Side-chain swaps in a minibinder against a Paenibacillus S-layer homology protein

The target was an S-layer homology domain-containing protein from Paenibacillus sp. yr247.

Target sequence: MHYAPKSKLSYAEAVQIIVKAFHLTFDKLRLFKLPNASNFYPNVMNDAWYSNSFIIAHFNGVVIPKDVNPSSTITREQFTKLLIPVLGRKYNLPMIKISANVKDQDQITPDIESFALRLIHYRITELDKDGNFLPKNELTRGEATTWVYNALHVTSAQKPSLSDKVTVSIEDE

Starting binder: DDDDEEEELEAMERELRQWLANLRRNRKKGLETYAKSLRAQGESPAAAAALLAELRAIYNDMIRDVKARLREVLRRRRQ

Predicted structure:
Amino acid sequence: MHYAPKSKLSYAEAVQIIVKAFHLTFDKLRLFKLPNASNFYPNVMNDAWYSNSFIIAHFNGVVIPKDVNPSSTITREQFTKLLIPVLGRKYNLPMIKISANVKDQDQITPDIESFALRLIHYRITELDKDGNFLPKNELTRGEATTWVYNALHVTSAQKPSLSDKVTVSIEDE
Amino acid sequence: DDDDEEEELEAMERELRQWLANLRRNRKKGLETYAKSLRAQGESPAAAAALLAELRAIYNDMIRDVKARLREVLRRRRQ
Repeated sequence: MHYAPKSKLSYAEAVQIIVKAFHLTFDKLRLFKLPNASNFYPNVMNDAWYSNSFIIAHFNGVVIPKDVNPSSTITREQFTKLLIPVLGRKYNLPMIKISANVKDQDQITPDIESFALRLIHYRITELDKDGNFLPKNELTRGEATTWVYNALHVTSAQKPSLSDKVTVSIEDE
Repeated sequence: DDDDEEEELEAMERELRQWLANLRRNRKKGLETYAKSLRAQGESPAAAAALLAELRAIYNDMIRDVKARLREVLRRRRQ
């Protein structure tokens, strides 16, 4: 939350924030050869400054669109989709059904809706004065770092488990 | 079956050394590329320096992890 708080945040920068904040690493990759990032994300060049963060994020269960444009500015709902699944898996939070009174809920992309409701329920951010989430608005760097700080405080109230060795399990597929 | 294990360890060592070289090269190129992007965005020198330090730390962590895996492979080959 300290530097460049009003700057727009690229998707690549958002992924890097998540990787750093949750200390995601290679520990569970069981690989001795670096995968090509472009095999998972065609628009992520293997030699781009962000490519290794995308690889780490991918194998740690961060949900990134296959066709992501890494240079595009990330929206509030897009960052929600990066943040909430990681929060739930890393700290074993229950995936319970949550309701919140969000006036513009119908503007949230359907597969992100449940994550946005969790975001509000955990008070990671507040609705505006009109009860809106504003899912398509661009997220600033300051907002992103604030959301991460708040998310980490939700999890700090949870007793750490053995699975908090800072890795998200890689699902079979 | 010692030959199969030795061949596997040799392949692992070769791939880990290549991975380490790639990380070092990508760290250098990545810091240069990101610095240019931050300048183009108009970031202040102090903000850019902090963001570049964060990227360098991510790379250094990855390099440390790969070096640890390489040390383990080398230890096994000495047995």

Every structure and binding outcome here came from computational prediction rather than measurement.

Benchmarked against the starting binder, the design with L51->H and L55->F ranked far lower for predicted binding. On the binder's second helix, L51 had rested against target Y3 and R141, and L55 against target W49. The variant could not be placed reliably, so I can only infer that histidine was too polar or phenylalanine too bulky. The starting binder remained the parent, meaning the best design so far.

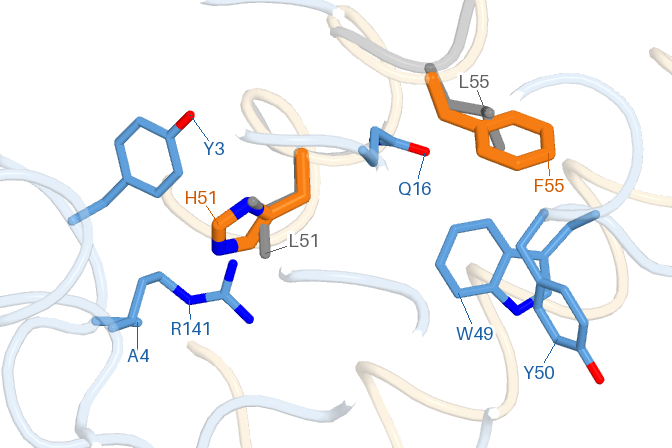
L51->H and L55->F overlaid on the parent's pose near target Y3, W49 and R141, with old side chains gray, new ones orange and target residues blue. The close-ups each come from a single predicted structure, whose polar contacts are dashed; some don't hold up in repeat predictions, and the text doesn't count them.

When W19->F and E54->K went into the parent, predicted binding weakened. W19, on the binder's first helix, had spread across target F26 and the L31 to L34 loop, while binder E54 had a salt bridge to target K20 and a hydrogen bond to target Y3. No dependable pose emerged. A smaller ring may have covered less of the loop, or lysine may have repelled K20. Neither swap was kept.

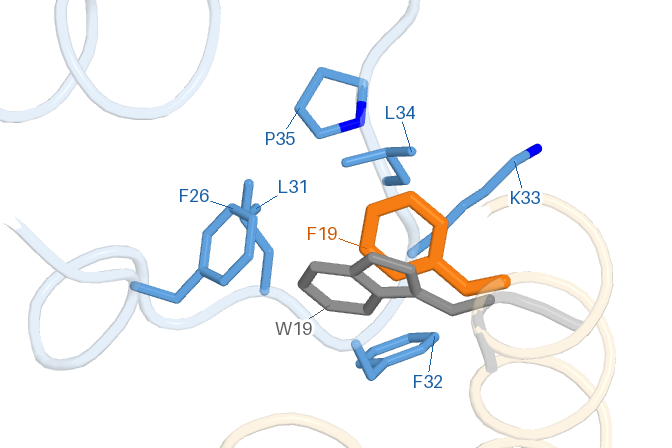
W19->F overlaid on the parent's pose beside target F26 and L31 to P35.

T33->M with Y34->L sharply weakened predicted binding, and the pair was discarded. On the first helix, T33 had only grazed target W49, whereas Y34 lay against target W49 and E13 and hydrogen bonded to the latter. The new arrangement was uncertain, but leucine is shorter than tyrosine and has no polar tip to offer a carboxylate, which is one plausible explanation.

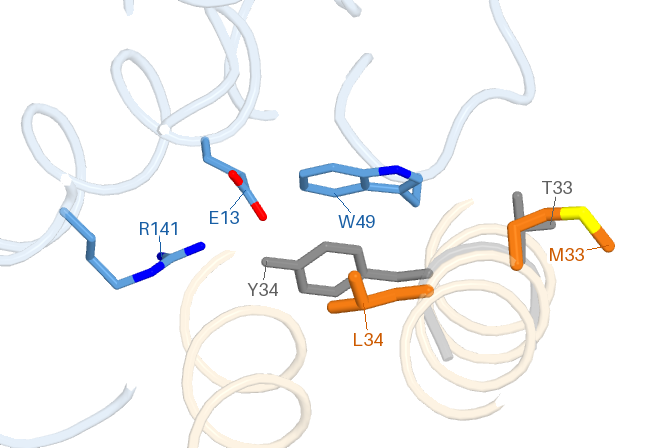
Y34->L and T33->M overlaid on the parent's pose near target E13 and W49.

Introduced into the parent, W19->R and E54->A produced a loss in predicted binding. Arginine replaced the broad ring that had covered the target loop around F32, and would bring a positive charge near target K33. Alanine could not pair with target K20. Without a trustworthy pose, either cost remained conjecture, and the parent stood.

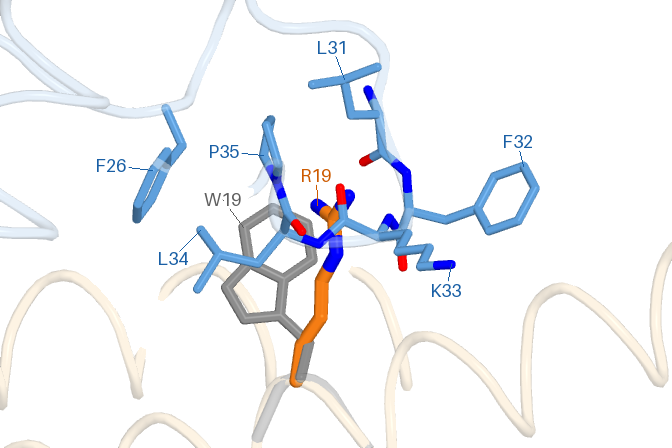
W19->R overlaid on the parent's pose beside target F26, F32 and K33.

Compared with the parent, the M12->L and R69->K design ranked higher for predicted binding and took its place. The contacts did not explain why. On the first helix, L12 lost the methionine's contact with target F32. On the second, K69 kept the arginine's hydrogen bond to the backbone of target F26, but gave up the packing there and the bond to the backbone of target L31.

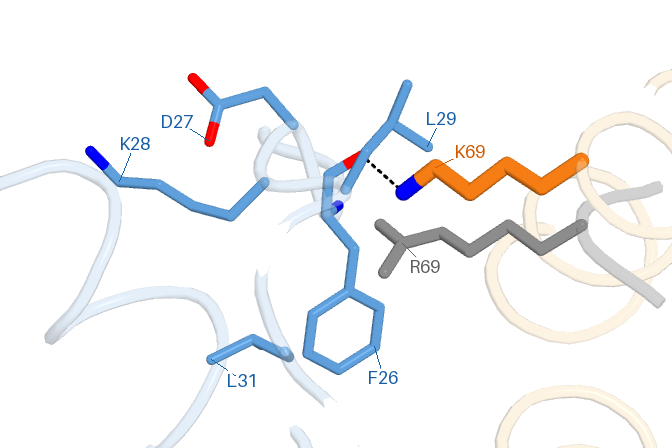
R69->K beside target F26, L29 and L31.

With Y34->I and E54->L in the binder, predicted binding fell steeply, so both were dropped. In this parent, the tyrosine hydrogen bonded to target E13 and the glutamate to target Y3. Neither hydrocarbon replacement could make such a bond, which may have mattered, although the modelled complex was too uncertain to show it.

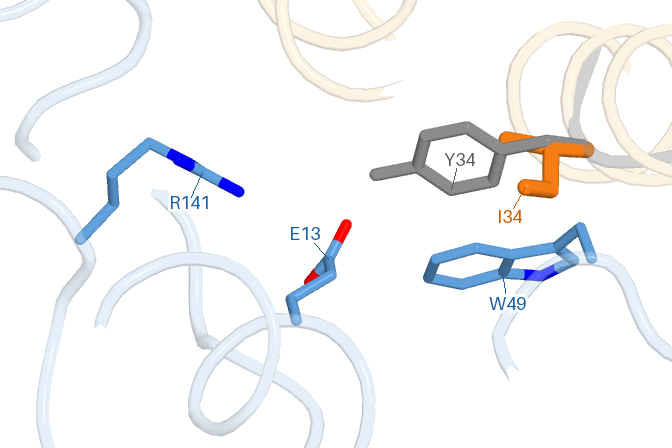
Y34->I overlaid on the parent's pose near target E13 and W49.

L12->Q and Q41->R greatly strengthened predicted binding and were carried forward. Binder Q12 restored contact with target F32. Further along the first helix, Q41 had lacked a steady partner, but the longer, positive arginine formed a salt bridge with target E13. Elsewhere, binder V73 settled against target F32, while binder E54 lost its hydrogen bond to target Y3 and binder Y59 its packing against target N52. The charge pair is an appealing explanation, but either swap could have driven the gain.

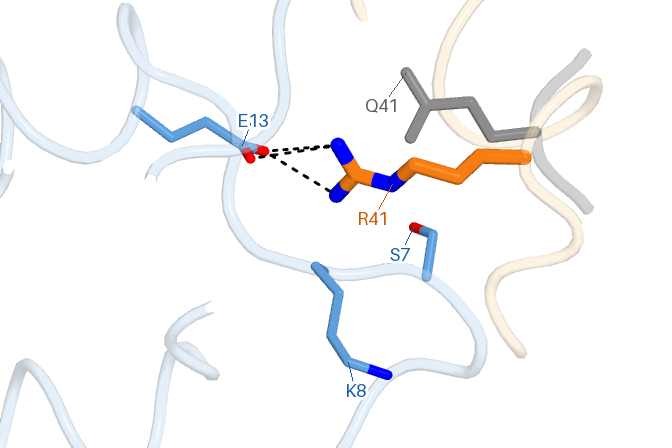
Q41->R near target S7, K8 and E13.

Added to that parent, S37->E and I58->F produced a gain in predicted binding, and both stayed. E37, on the first helix, reached target W49 with a hydrogen bond where serine had made no lasting contact. On the second helix, I58 had leaned on target Q16, while phenylalanine extended across target Q16, V19, K20 and I56. The larger ring probably filled this helical surface better, though its share of the gain was not isolated. Some packing disappeared too, including binder A50 against target Y3.

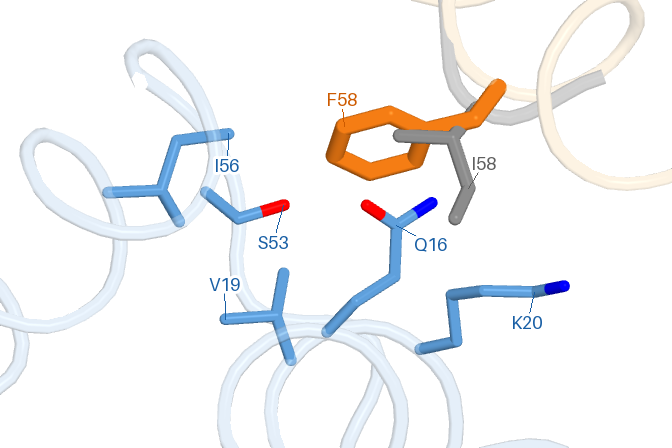
I58->F among target Q16, V19, K20 and I56.

Against the updated parent, the N26->F and Y34->F design ranked lower for predicted binding and was set aside. Binder F34 still lay against target E13 and W49, but without a hydroxyl it lost the hydrogen bond to E13. That suggests the hydroxyl was useful. However, binder position 26, previously only skimming the target, now pressed a greasy ring against the charged target D47, which may also have hurt.

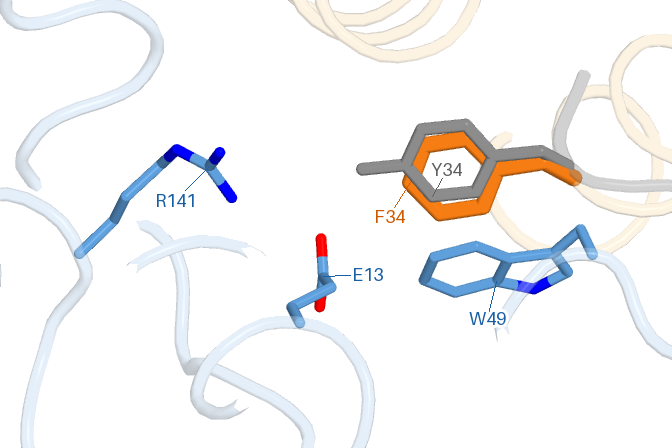
Y34->F near target E13, W49 and R141.

Once W19->V and T33->V were introduced, predicted binding weakened, leaving the parent in place. The tryptophan had touched target F26, F32, K33 and L34, but valine reached only L34. Binder position 33 brushed target W49 either way, so lost loop coverage seems the likelier cause. New contacts from binder L23 and N26 to target N52 evidently did not compensate.

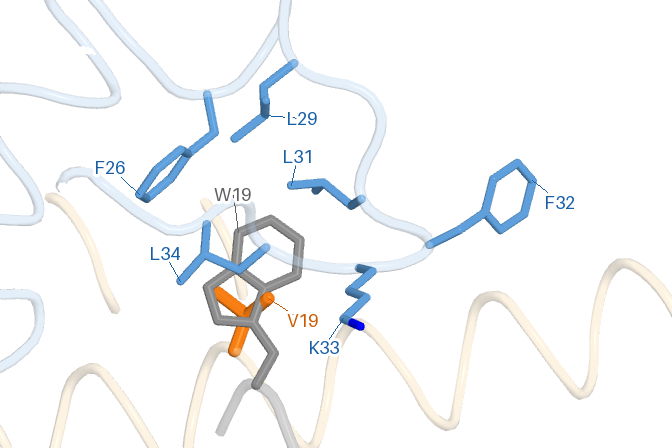
W19->V beside target F26, F32, K33 and L34.

W19->E and V73->Y weakened modelled binding and were not retained. Binder E19 stayed against target K33 and L34, even hydrogen bonding to the L34 backbone, but no longer met the target's F26 and F32 rings. Y73, on the second helix, made only glancing contact with target F32, as valine had. Apparently a new polar bond was a poor trade for aromatic packing here.

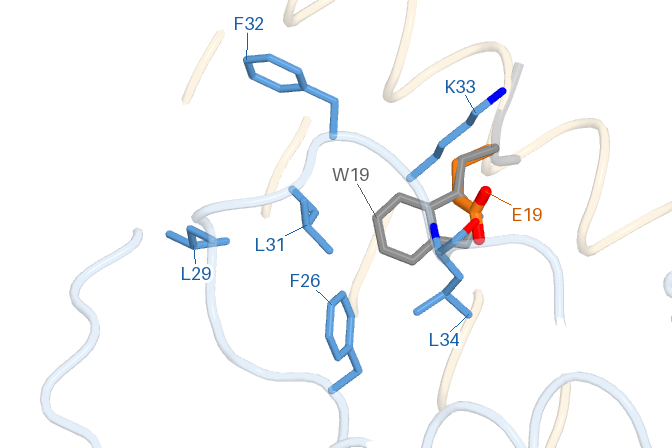
W19->E beside target F26, F32, K33 and L34.

Placed in the parent, Y34->N and F58->Y produced a large loss in predicted binding and were rejected. No reliable pose was available to interpret. Asparagine was probably too short to span target E13 and W49 as tyrosine had, and the added hydroxyl at binder position 58 may have fitted poorly near the nonpolar target V19 and I56.

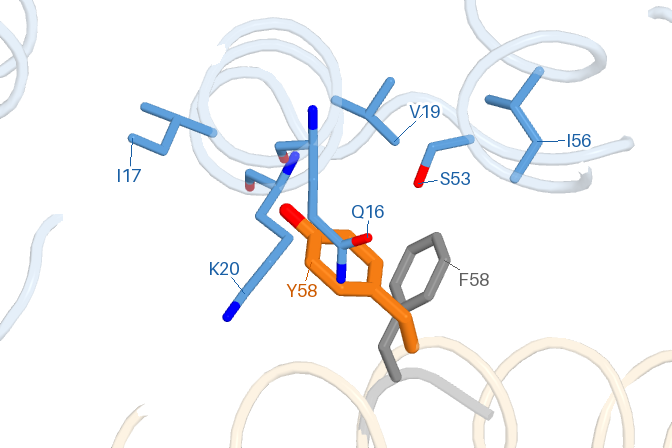
F58->Y overlaid on the parent's pose among target Q16, V19, K20 and I56.

Benchmarked against the parent, the E54->Y and F58->L design ranked about equally for predicted binding and did not replace it. Binder L58 kept target Q16 and K20 but lost V19 and I56. Binder Y54 exchanged the glutamate's salt bridge for packing along target Q16, I17 and K20, and binder D61 took over the pairing with K20. Gains and losses may have cancelled, and an acid at position 54 was dispensable in this setting.

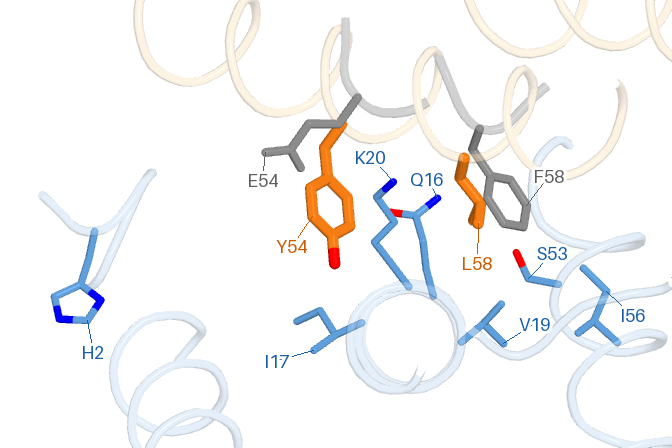
F58->L and E54->Y near target Q16, I17, V19 and K20.

When Y34->V and L51->K were introduced, predicted binding became far weaker, and the parent was kept. The variant's placement was unresolved. Valine presumably could not reproduce the tyrosine's hold on target E13 and W49, while lysine put a positive charge where leucine had rested against the likewise positive target R141.

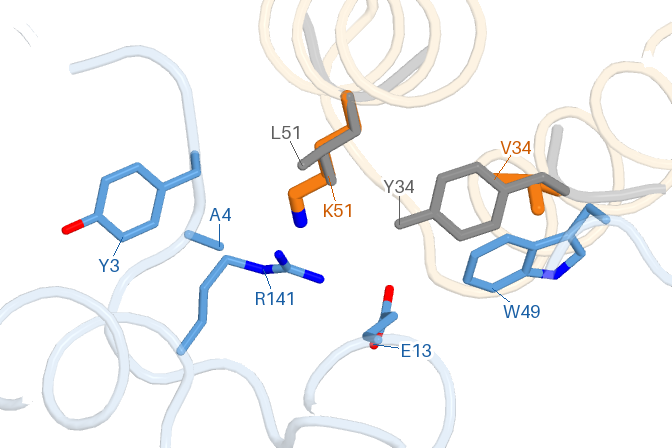
Y34->V and L51->K overlaid on the parent's pose near target E13, W49 and R141.

Y34->K with Y59->L weakened predicted binding, so neither went forward. Binder K34 formed a salt bridge with target E13 and still lay along target W49. On the second helix, L59 lost the tyrosine's hydrogen bond to the W49 backbone and scarcely reached that residue. Like phenylalanine earlier, lysine preserved both partners of position 34, perhaps explaining why these designs suffered less than those with shorter replacements.

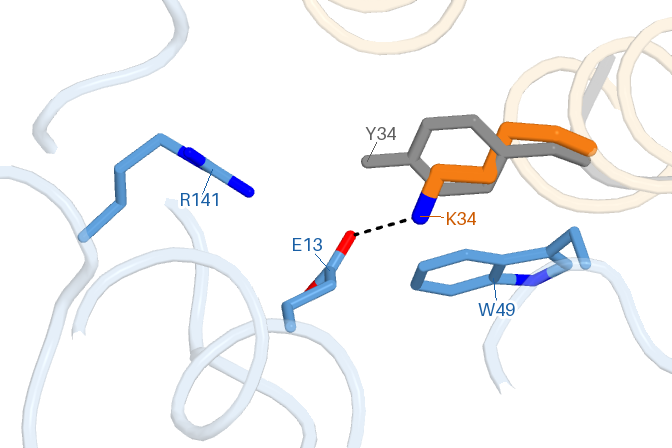
Y34->K near target E13, W49 and R141.

Introduced into the parent's first helix, L16->D and L23->I produced essentially no net change in predicted binding and were not adopted. D16 gave up the leucine's packing and backbone hydrogen bond with target F32, and binder W19 also slipped off that residue. Binder A11 and Q12 possibly compensated, by packing against F32 and bonding to its backbone, respectively. Binder position 23 remained marginal to the interface.

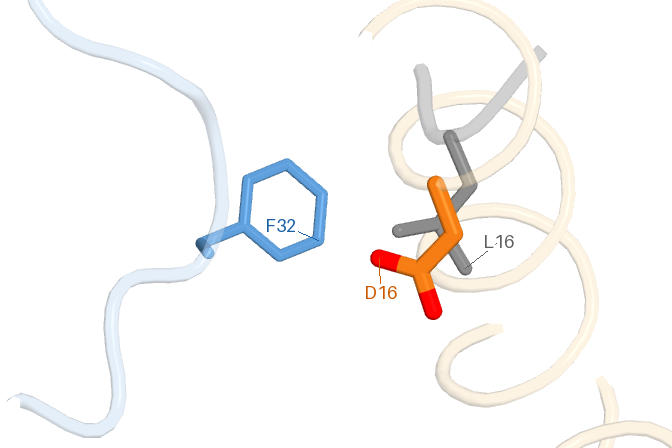
L16->D beside target F32.

Compared with the parent, the design with L23->E, Y59->F and D65->S ranked higher for predicted binding and was kept. Binder E23 hydrogen bonded to target N52, which leucine had hardly reached. Binder F59 traded the tyrosine's bond to the backbone of target W49 for packing against that residue. On the second helix, S65 hydrogen bonded to target D27, where the aspartate had no steady partner and may have been repelled. Binder K69 also gained a bond to the backbone of target L29. No single swap could be credited.

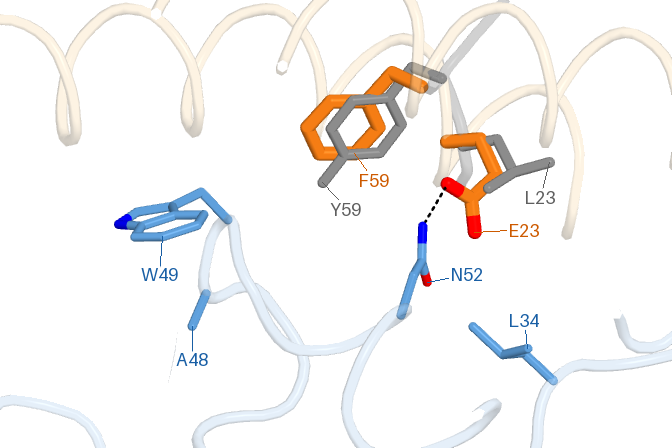
Y59->F and L23->E near target W49 and N52.

That design was the best overall, ranking far above the start for predicted binding. It carried M12->Q, L23->E, S37->E, Q41->R, I58->F, Y59->F, D65->S and R69->K.

Final binder: DDDDEEEELEAQERELRQWLANERRNRKKGLETYAKELRARGESPAAAAALLAELRAFFNDMIRSVKAKLREVLRRRRQ

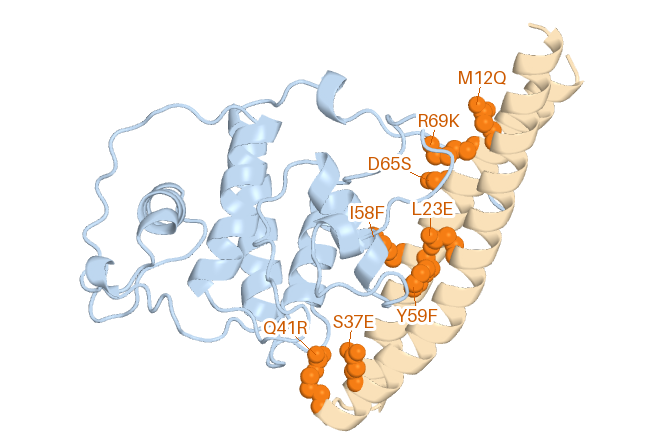
The whole final complex, with the target pale blue, the binder pale orange and side chains that differ from the start as orange spheres.

For this target, the predictions favored an aromatic core on the binder's contact face: tryptophan at 19 across target F26 and the L31 to L34 loop, tyrosine at 34 between target E13 and W49, phenylalanine at 58 over target Q16, V19 and K20, and a ring at 59 beside target W49. Around that core, they favored matched polar partners: binder R41 for target E13, binder E37 for target W49, binder E23 for target N52, and binder S65 for target D27. The best design also had binder Q12 on target F32, binder K69 at the target's loop backbone, and its original leucines at 51 and 55. Binder positions 16 and 54 looked more forgiving when neighbors picked up their contacts.

The predictions argued against replacing binder W19 or Y34, especially with a short side chain at 34, and against histidine or lysine at binder position 51 near target R141. Because the swaps always came in groups, each single-position preference remains an inference.